User: How can a small helical protein grip a patch of beta strands and loops where greasy and aromatic side chains lie among acids and amides? That is the surface offered by the target, elongation factor P from an unclassified Candidatus Omnitrophota bacterium.

Target sequence: MISTSQFKAGVIIKFNNDLCEIIDYQLVKMQQRQPIVSTRLRNIKNGNVVEQKFRSGDKFEDIFLDDKPIQYLYREGNKYHFMDSESYQEVVVNAELLGEKANYLKENSDVIGRYWNEELLSVELPASVTLKVTGTEPGVRGDTAKSGTKPATMETGATIKVPLFVNPGDQIRIDTRTGQYLERA

Starting minibinder, 66 residues: GLSPPERVDRELRAAFERFKHEPKRYAARVVINTYLAVVEAHAETDEEAREGAEVFMALMREFFLQ

Advisor: Covering nonpolar surface is generally favorable, while stripping water from polar groups has a cost, and a binder has to balance the two. This one meets the target mainly through its second and third helices. No experiments stand behind the structures or outcomes here; all are predictions. Each variant makes a change to the template, the best binder so far.

User: Does Arg61→Phe reduce how well the binder holds onto the target?

Advisor: Yes, the predicted hold is greatly reduced. Arg61, on the binder's third helix, lies against target Tyr88 and hydrogen-bonds to its backbone. With phenylalanine, the binder cannot be placed reliably. A wholly nonpolar ring may be a poor neighbor for this polar stretch of backbone.

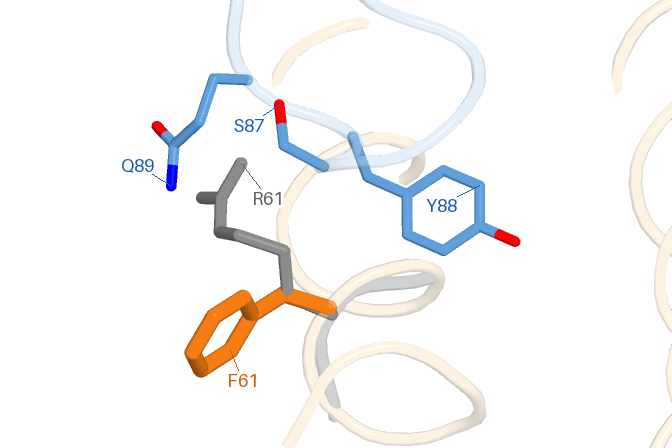
Arg61→Phe is overlaid on the template's pose, with the old side chain gray, the new one orange, and target Ser87, Tyr88 and Gln89 blue. Dashes in these pictures mark polar contacts in a single prediction; the text goes by what most predictions agree on, which may be fewer bonds.

User: Does Phe56→Leu undermine what the template already does well?

Advisor: Yes, it badly undermines predicted binding. Binder Phe56, also on the third helix, rests on target Leu73 and Met83, and the variant has no dependable docking position. Leucine is still hydrophobic, so this patch probably calls for the ring's size or flat shape.

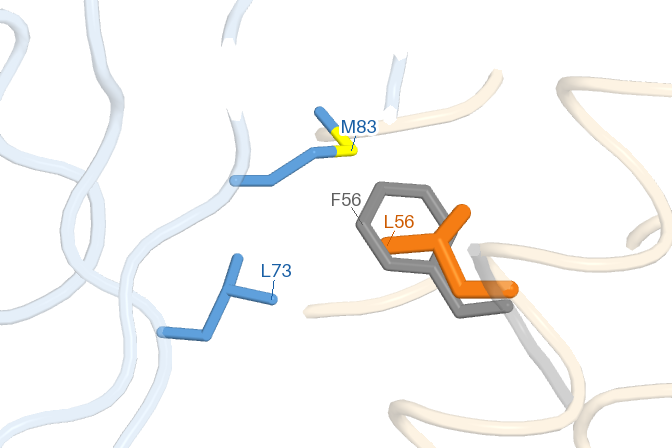
Phe56→Leu is overlaid on the template's pose beside target Leu73 and Met83.

User: Suppose Phe64→Tyr is introduced. What happens to binding?

Advisor: Predicted binding decreases sharply. Phe64, late in the binder's third helix, sits against target Tyr88, whereas the variant's placement is uncertain. Tyrosine adds only a hydroxyl, which might crowd the contact or lose water without finding a partner.

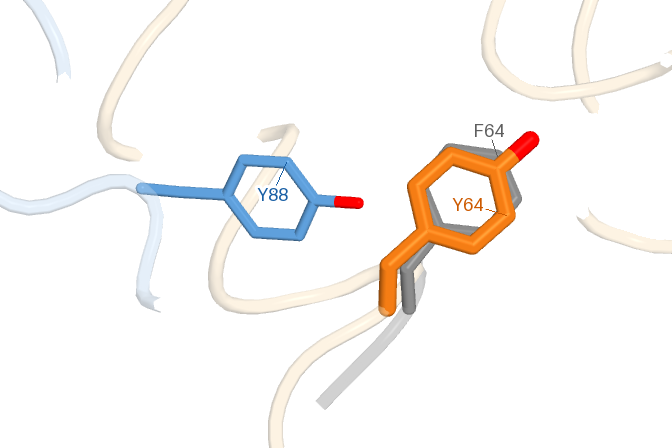
Phe64→Tyr is superimposed on the template's pose next to target Tyr88.

User: Does Ala28→Leu loosen the binder's hold?

Advisor: Yes, the computed hold is far weaker. Ala28, on the binder's second helix, only grazes target Tyr88, and no trustworthy complex emerges with leucine. A branched, nonpolar side chain may fit awkwardly here, though so faint a contact explains little.

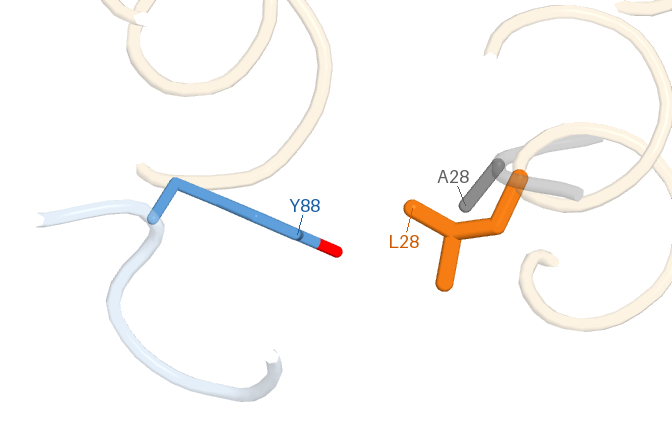
Ala28→Leu is laid onto the template's pose near target Tyr88.

User: Does Phe64→Val compromise the template's grip?

Advisor: Yes, severely, according to the prediction. The binder gives up the ring that meets target Tyr88 and has no clear bound position. Valine is nonpolar but short, and its beta branching suits helices poorly; either drawback could contribute.

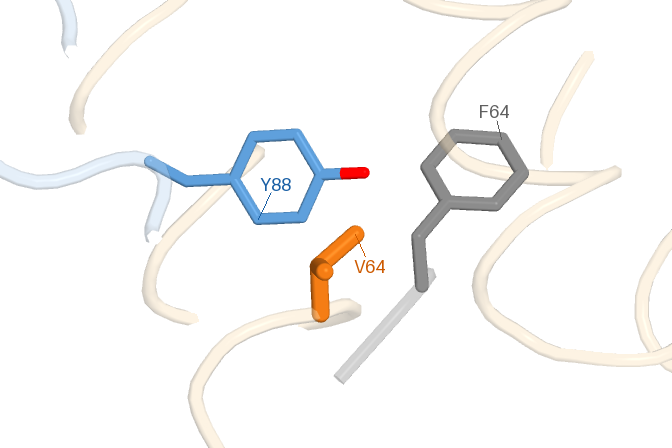
Phe64→Val is shown with target Tyr88.

User: What happens to binding with Leu36→Thr?

Advisor: It is predicted to fall steeply. Leu36, on the binder's second helix, leans on target Asn108, while the threonine variant cannot be docked with confidence. Being smaller, more polar and less comfortable in a helix, threonine plausibly covers this spot less well.

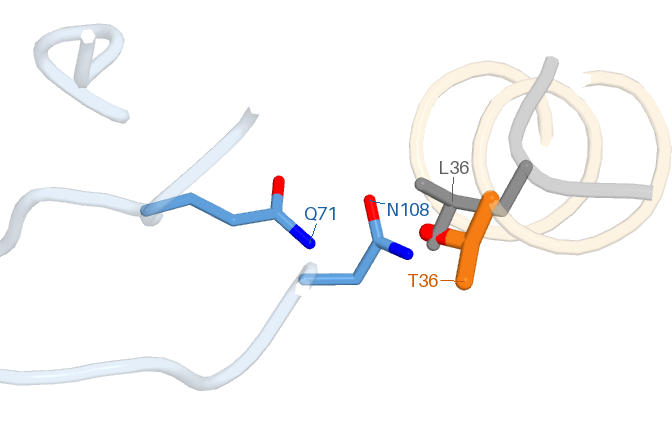
Leu36→Thr is shown with target Gln71 and Asn108.

User: Does Arg29→Gly weaken the hold on the target?

Advisor: Yes, the modelled hold is much weaker. Binder Arg29 reaches from the second helix to form a salt bridge with target Asp110. Glycine has no side chain to do that, and the variant's binding mode is unresolved. The lost charge pair is a likely cause, although glycine may also loosen the helix.

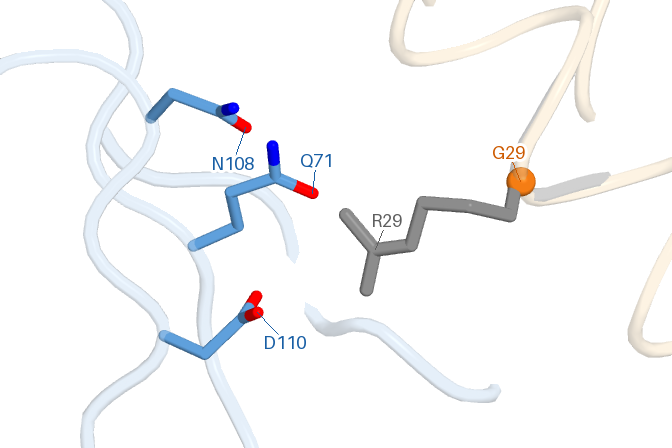
Arg29→Gly is overlaid on the template's pose with target Gln71, Asn108 and Asp110.

User: Does Leu65→Lys undercut what the template does well?

Advisor: Yes, it undercuts predicted binding heavily. Leu65, in the binder's tail just past the third helix, nestles against target Ser87 and Tyr88. Lysine yields no convincing arrangement, even with the target's acidic Glu86 nearby. Nonpolar contact seems more useful here than a possible charge pair.

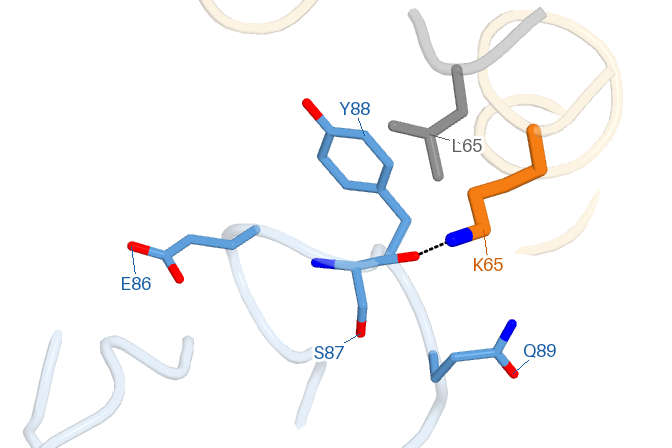
Leu65→Lys is shown with target Glu86, Ser87, Tyr88 and Gln89.

User: If Phe64→Lys goes in, how does binding respond?

Advisor: Expected binding drops a long way. A flexible, charged chain replaces the binder's ring beside target Tyr88, leaving the complex poorly defined. Taken with tyrosine and valine, this suggests that the position prefers a broad, entirely nonpolar side chain.

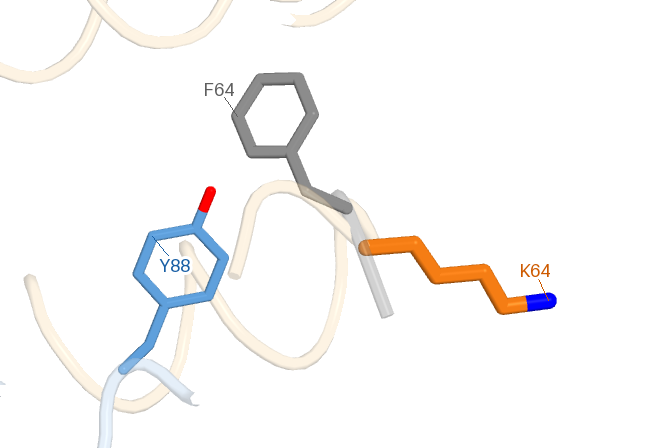
Phe64→Lys is laid onto the template's pose beside target Tyr88.

User: Does Ala49→Gly reduce the binder's hold?

Advisor: Yes, the predicted hold is reduced. Binder Ala49 merely brushes target Tyr74, yet the variant has no reliable placement. That contact hardly accounts for the loss; glycine's flexibility may instead unsettle the third helix, where this residue sits.

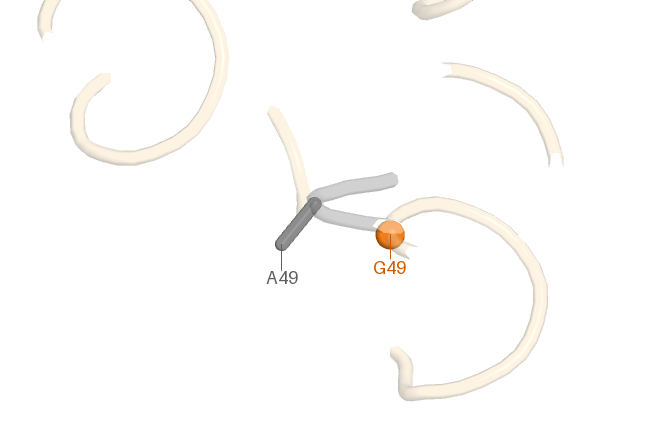
Ala49→Gly is shown with no target residue close enough to be drawn.

User: Does Met57→Leu undermine the template's fit?

Advisor: Yes, modelled binding suffers greatly. From the middle of the third helix, binder Met57 touches target Leu73, Met83 and Glu90. Where the leucine variant would sit is unclear. Methionine's long, unbranched chain may follow this surface in a way that leucine cannot, despite their similar volume.

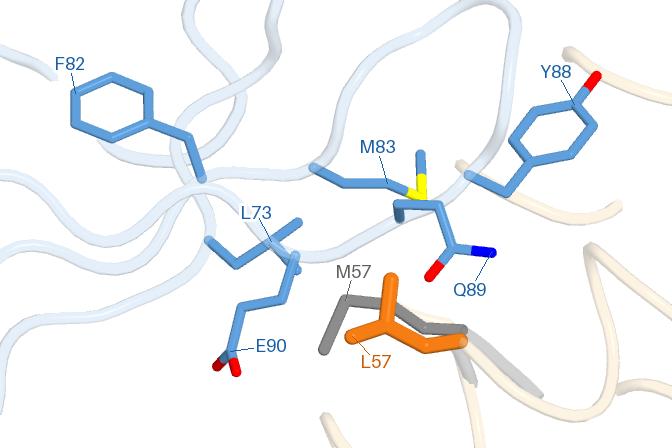
Met57→Leu is superimposed on the template's pose among target residues including Leu73, Met83 and Glu90.

User: Suppose the change is Ala28→Glu. What happens to binding?

Advisor: Predicted binding increases, and this variant becomes the template. Where alanine scarcely reaches target Tyr88, binder Glu28 forms a hydrogen bond to it. Elsewhere, binder Leu65 loses its contact with target Ser87. A carboxylate is a good acceptor for a tyrosine hydroxyl, which may explain why glutamate helps where leucine hurts.

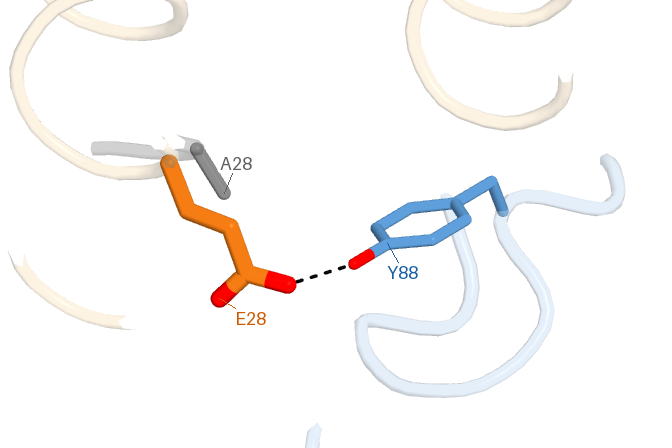
Ala28→Glu is shown with target Tyr88.

User: Does Arg61→Leu loosen the hold of this template?

Advisor: Yes, the computed hold is looser, so Arg61 stays. Binder Leu61 only skims target Ser87 and Tyr88, giving up arginine's close contact with Tyr88 and the hydrogen bond to its backbone. As with phenylalanine, a purely nonpolar side chain appears ill suited to this spot.

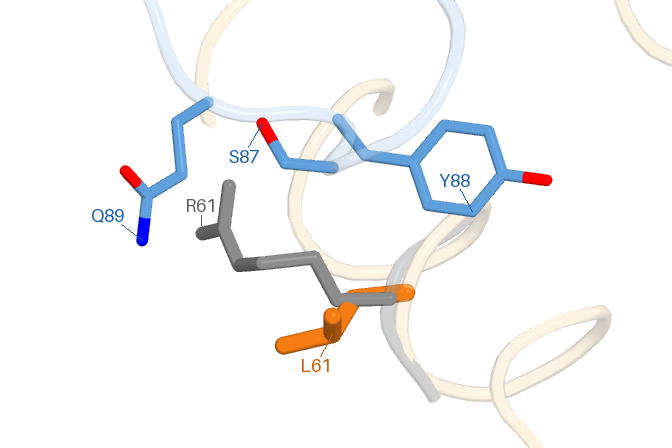
Arg61→Leu is shown with target Ser87, Tyr88 and Gln89.

User: Does Glu54→His undermine what the template already does well?

Advisor: No, it is predicted to build on it, and His54 joins Glu28 in the template. Glu54, on the binder's third helix, has no lasting contact with the target, whereas histidine hydrogen-bonds to target Glu90. The gain could come from that bond, from removing a negative charge near an acidic residue, or from both.

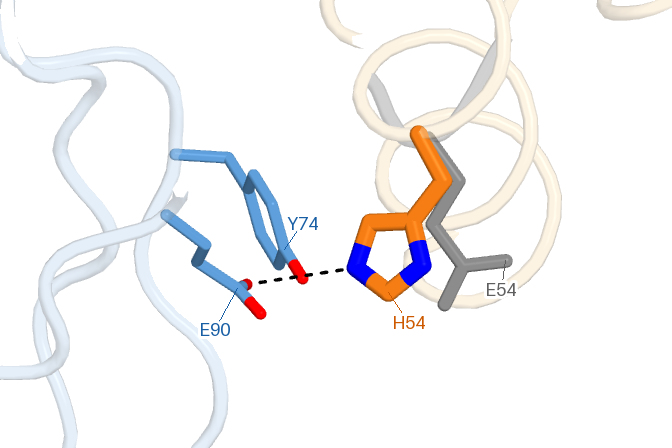
Glu54→His is shown with target Tyr74 and Glu90.

User: What does introducing Leu36→Phe do to binding?

Advisor: Modelled binding increases, so Phe36 is carried forward too. It keeps leucine's contact with target Asn108 and extends to target Leu73 and Glu107. The broader ring probably covers more of the surface, a reading that also fits the loss with the smaller threonine.

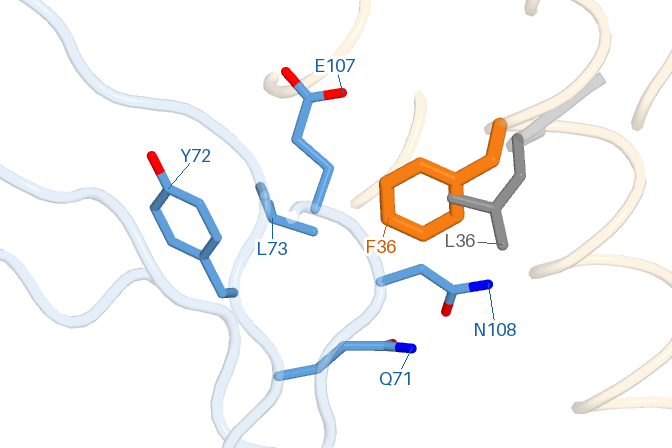
Leu36→Phe is shown with target Gln71, Tyr72, Leu73, Glu107 and Asn108.

User: Does Glu28→Met reduce how well the binder holds on?

Advisor: Yes, the expected hold is reduced, and the template keeps Glu28. Methionine lies against target Tyr88, but the hydrogen bond is gone. Alongside alanine and leucine, this suggests that binder position 28 gains more from a polar interaction than from nonpolar contact.

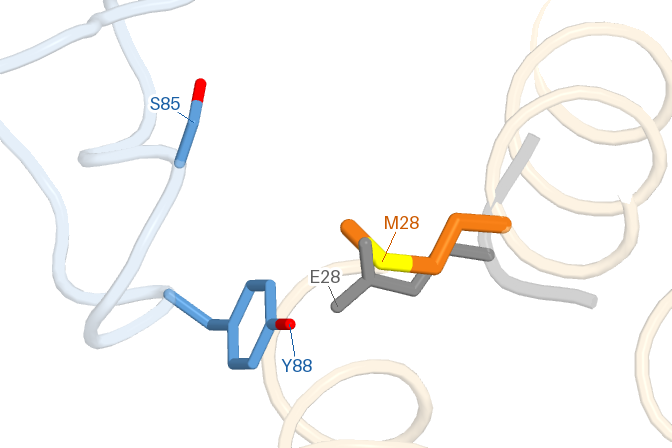
Glu28→Met is shown with target Ser85 and Tyr88.

User: Does Arg61→His erode the template's grip?

Advisor: No, it roughly keeps pace in the predictions, and the template retains Arg61. Histidine makes only glancing contact with target Ser87, Tyr88 and Gln89, while binder Leu65 settles back against target Ser87. Arginine's backbone hydrogen bond therefore seems dispensable in this template. Histidine's polarity or the regained contact may compensate, but the phenylalanine and leucine variants come from earlier templates, so the comparison is imperfect.

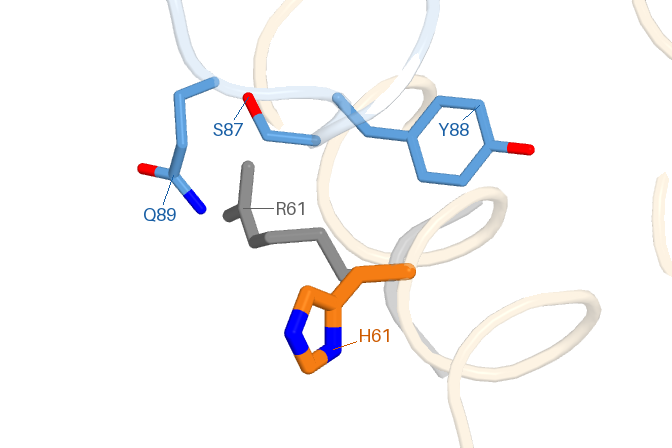
Arg61→His is shown with target Ser87, Tyr88 and Gln89.

User: Suppose Ile32→Leu is introduced. What happens to binding?

Advisor: Predicted binding stays about where it is, and Ile32 remains. On the binder's second helix, isoleucine lightly touches target Gln71 and Asn108, while leucine sits more snugly against both. The closer contact brings no evident benefit, perhaps because these polar amides offer little to either hydrophobic isomer.

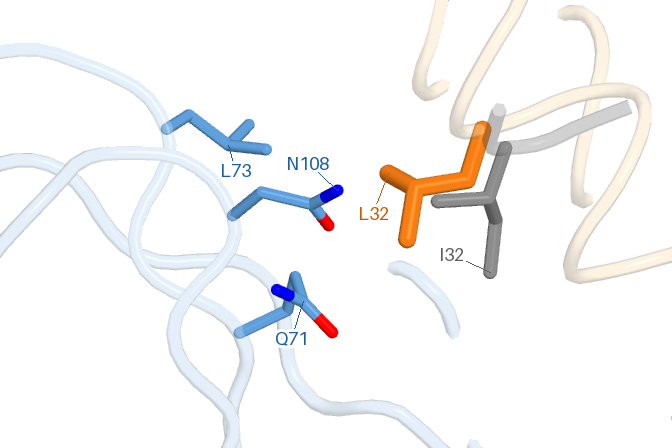
Ile32→Leu is shown with target Gln71, Leu73 and Asn108.

User: Which design ranks highest overall?

Advisor: The one carrying Ala28→Glu + Leu36→Phe + Glu54→His. It is predicted to bind far better than the starting design, with a confidently modelled interface.

Its sequence: GLSPPERVDRELRAAFERFKHEPKRYAERVVINTYFAVVEAHAETDEEAREGAHVFMALMREFFLQ

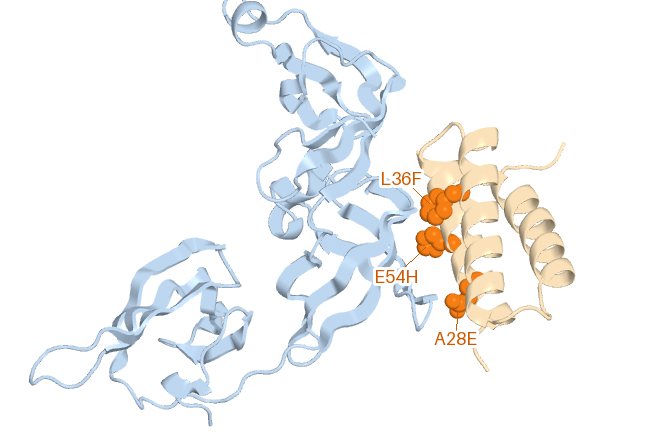
The whole complex is shown with the target pale blue, the binder pale orange, and the changed binder side chains Glu28, Phe36 and His54 as orange spheres.

User: What does this target want from a binder?

Advisor: The predictions favor well-fitted nonpolar contacts with polar partners around them. Target Leu73 and Met83 are best met by an aromatic ring at binder position 56 and a flexible methionine at 57, with another ring at 36 spanning target Leu73, Glu107 and Asn108. Target Tyr88 is the other focus, surrounded by binder Met60, Phe64 and Leu65. There the predictions also favor a hydrogen-bond acceptor, glutamate, at binder position 28, and a polar residue, arginine or histidine, at 61.

The target's acids appear to suit complementary groups. In the best design, binder Arg29 pairs with target Asp110, and binder Arg50 pairs with target Glu76 while joining binder Ala53 against target Tyr74. No variant probes binder positions 50, 53 or 60, so their roles rest on the modelled structure alone. Histidine is preferred to glutamate at binder position 54, although its hydrogen bond to target Glu90 is not among the best design's steady contacts.

The predictions argue against glycine at binder positions 29 and 49, smaller side chains at 36 and 56, nonpolar ones at 28 and 61, and lysine at 64 or 65. Even changes that look conservative, such as Phe64→Tyr and Met57→Leu, carry large predicted costs, so the shape of a side chain seems to matter here along with its chemical class.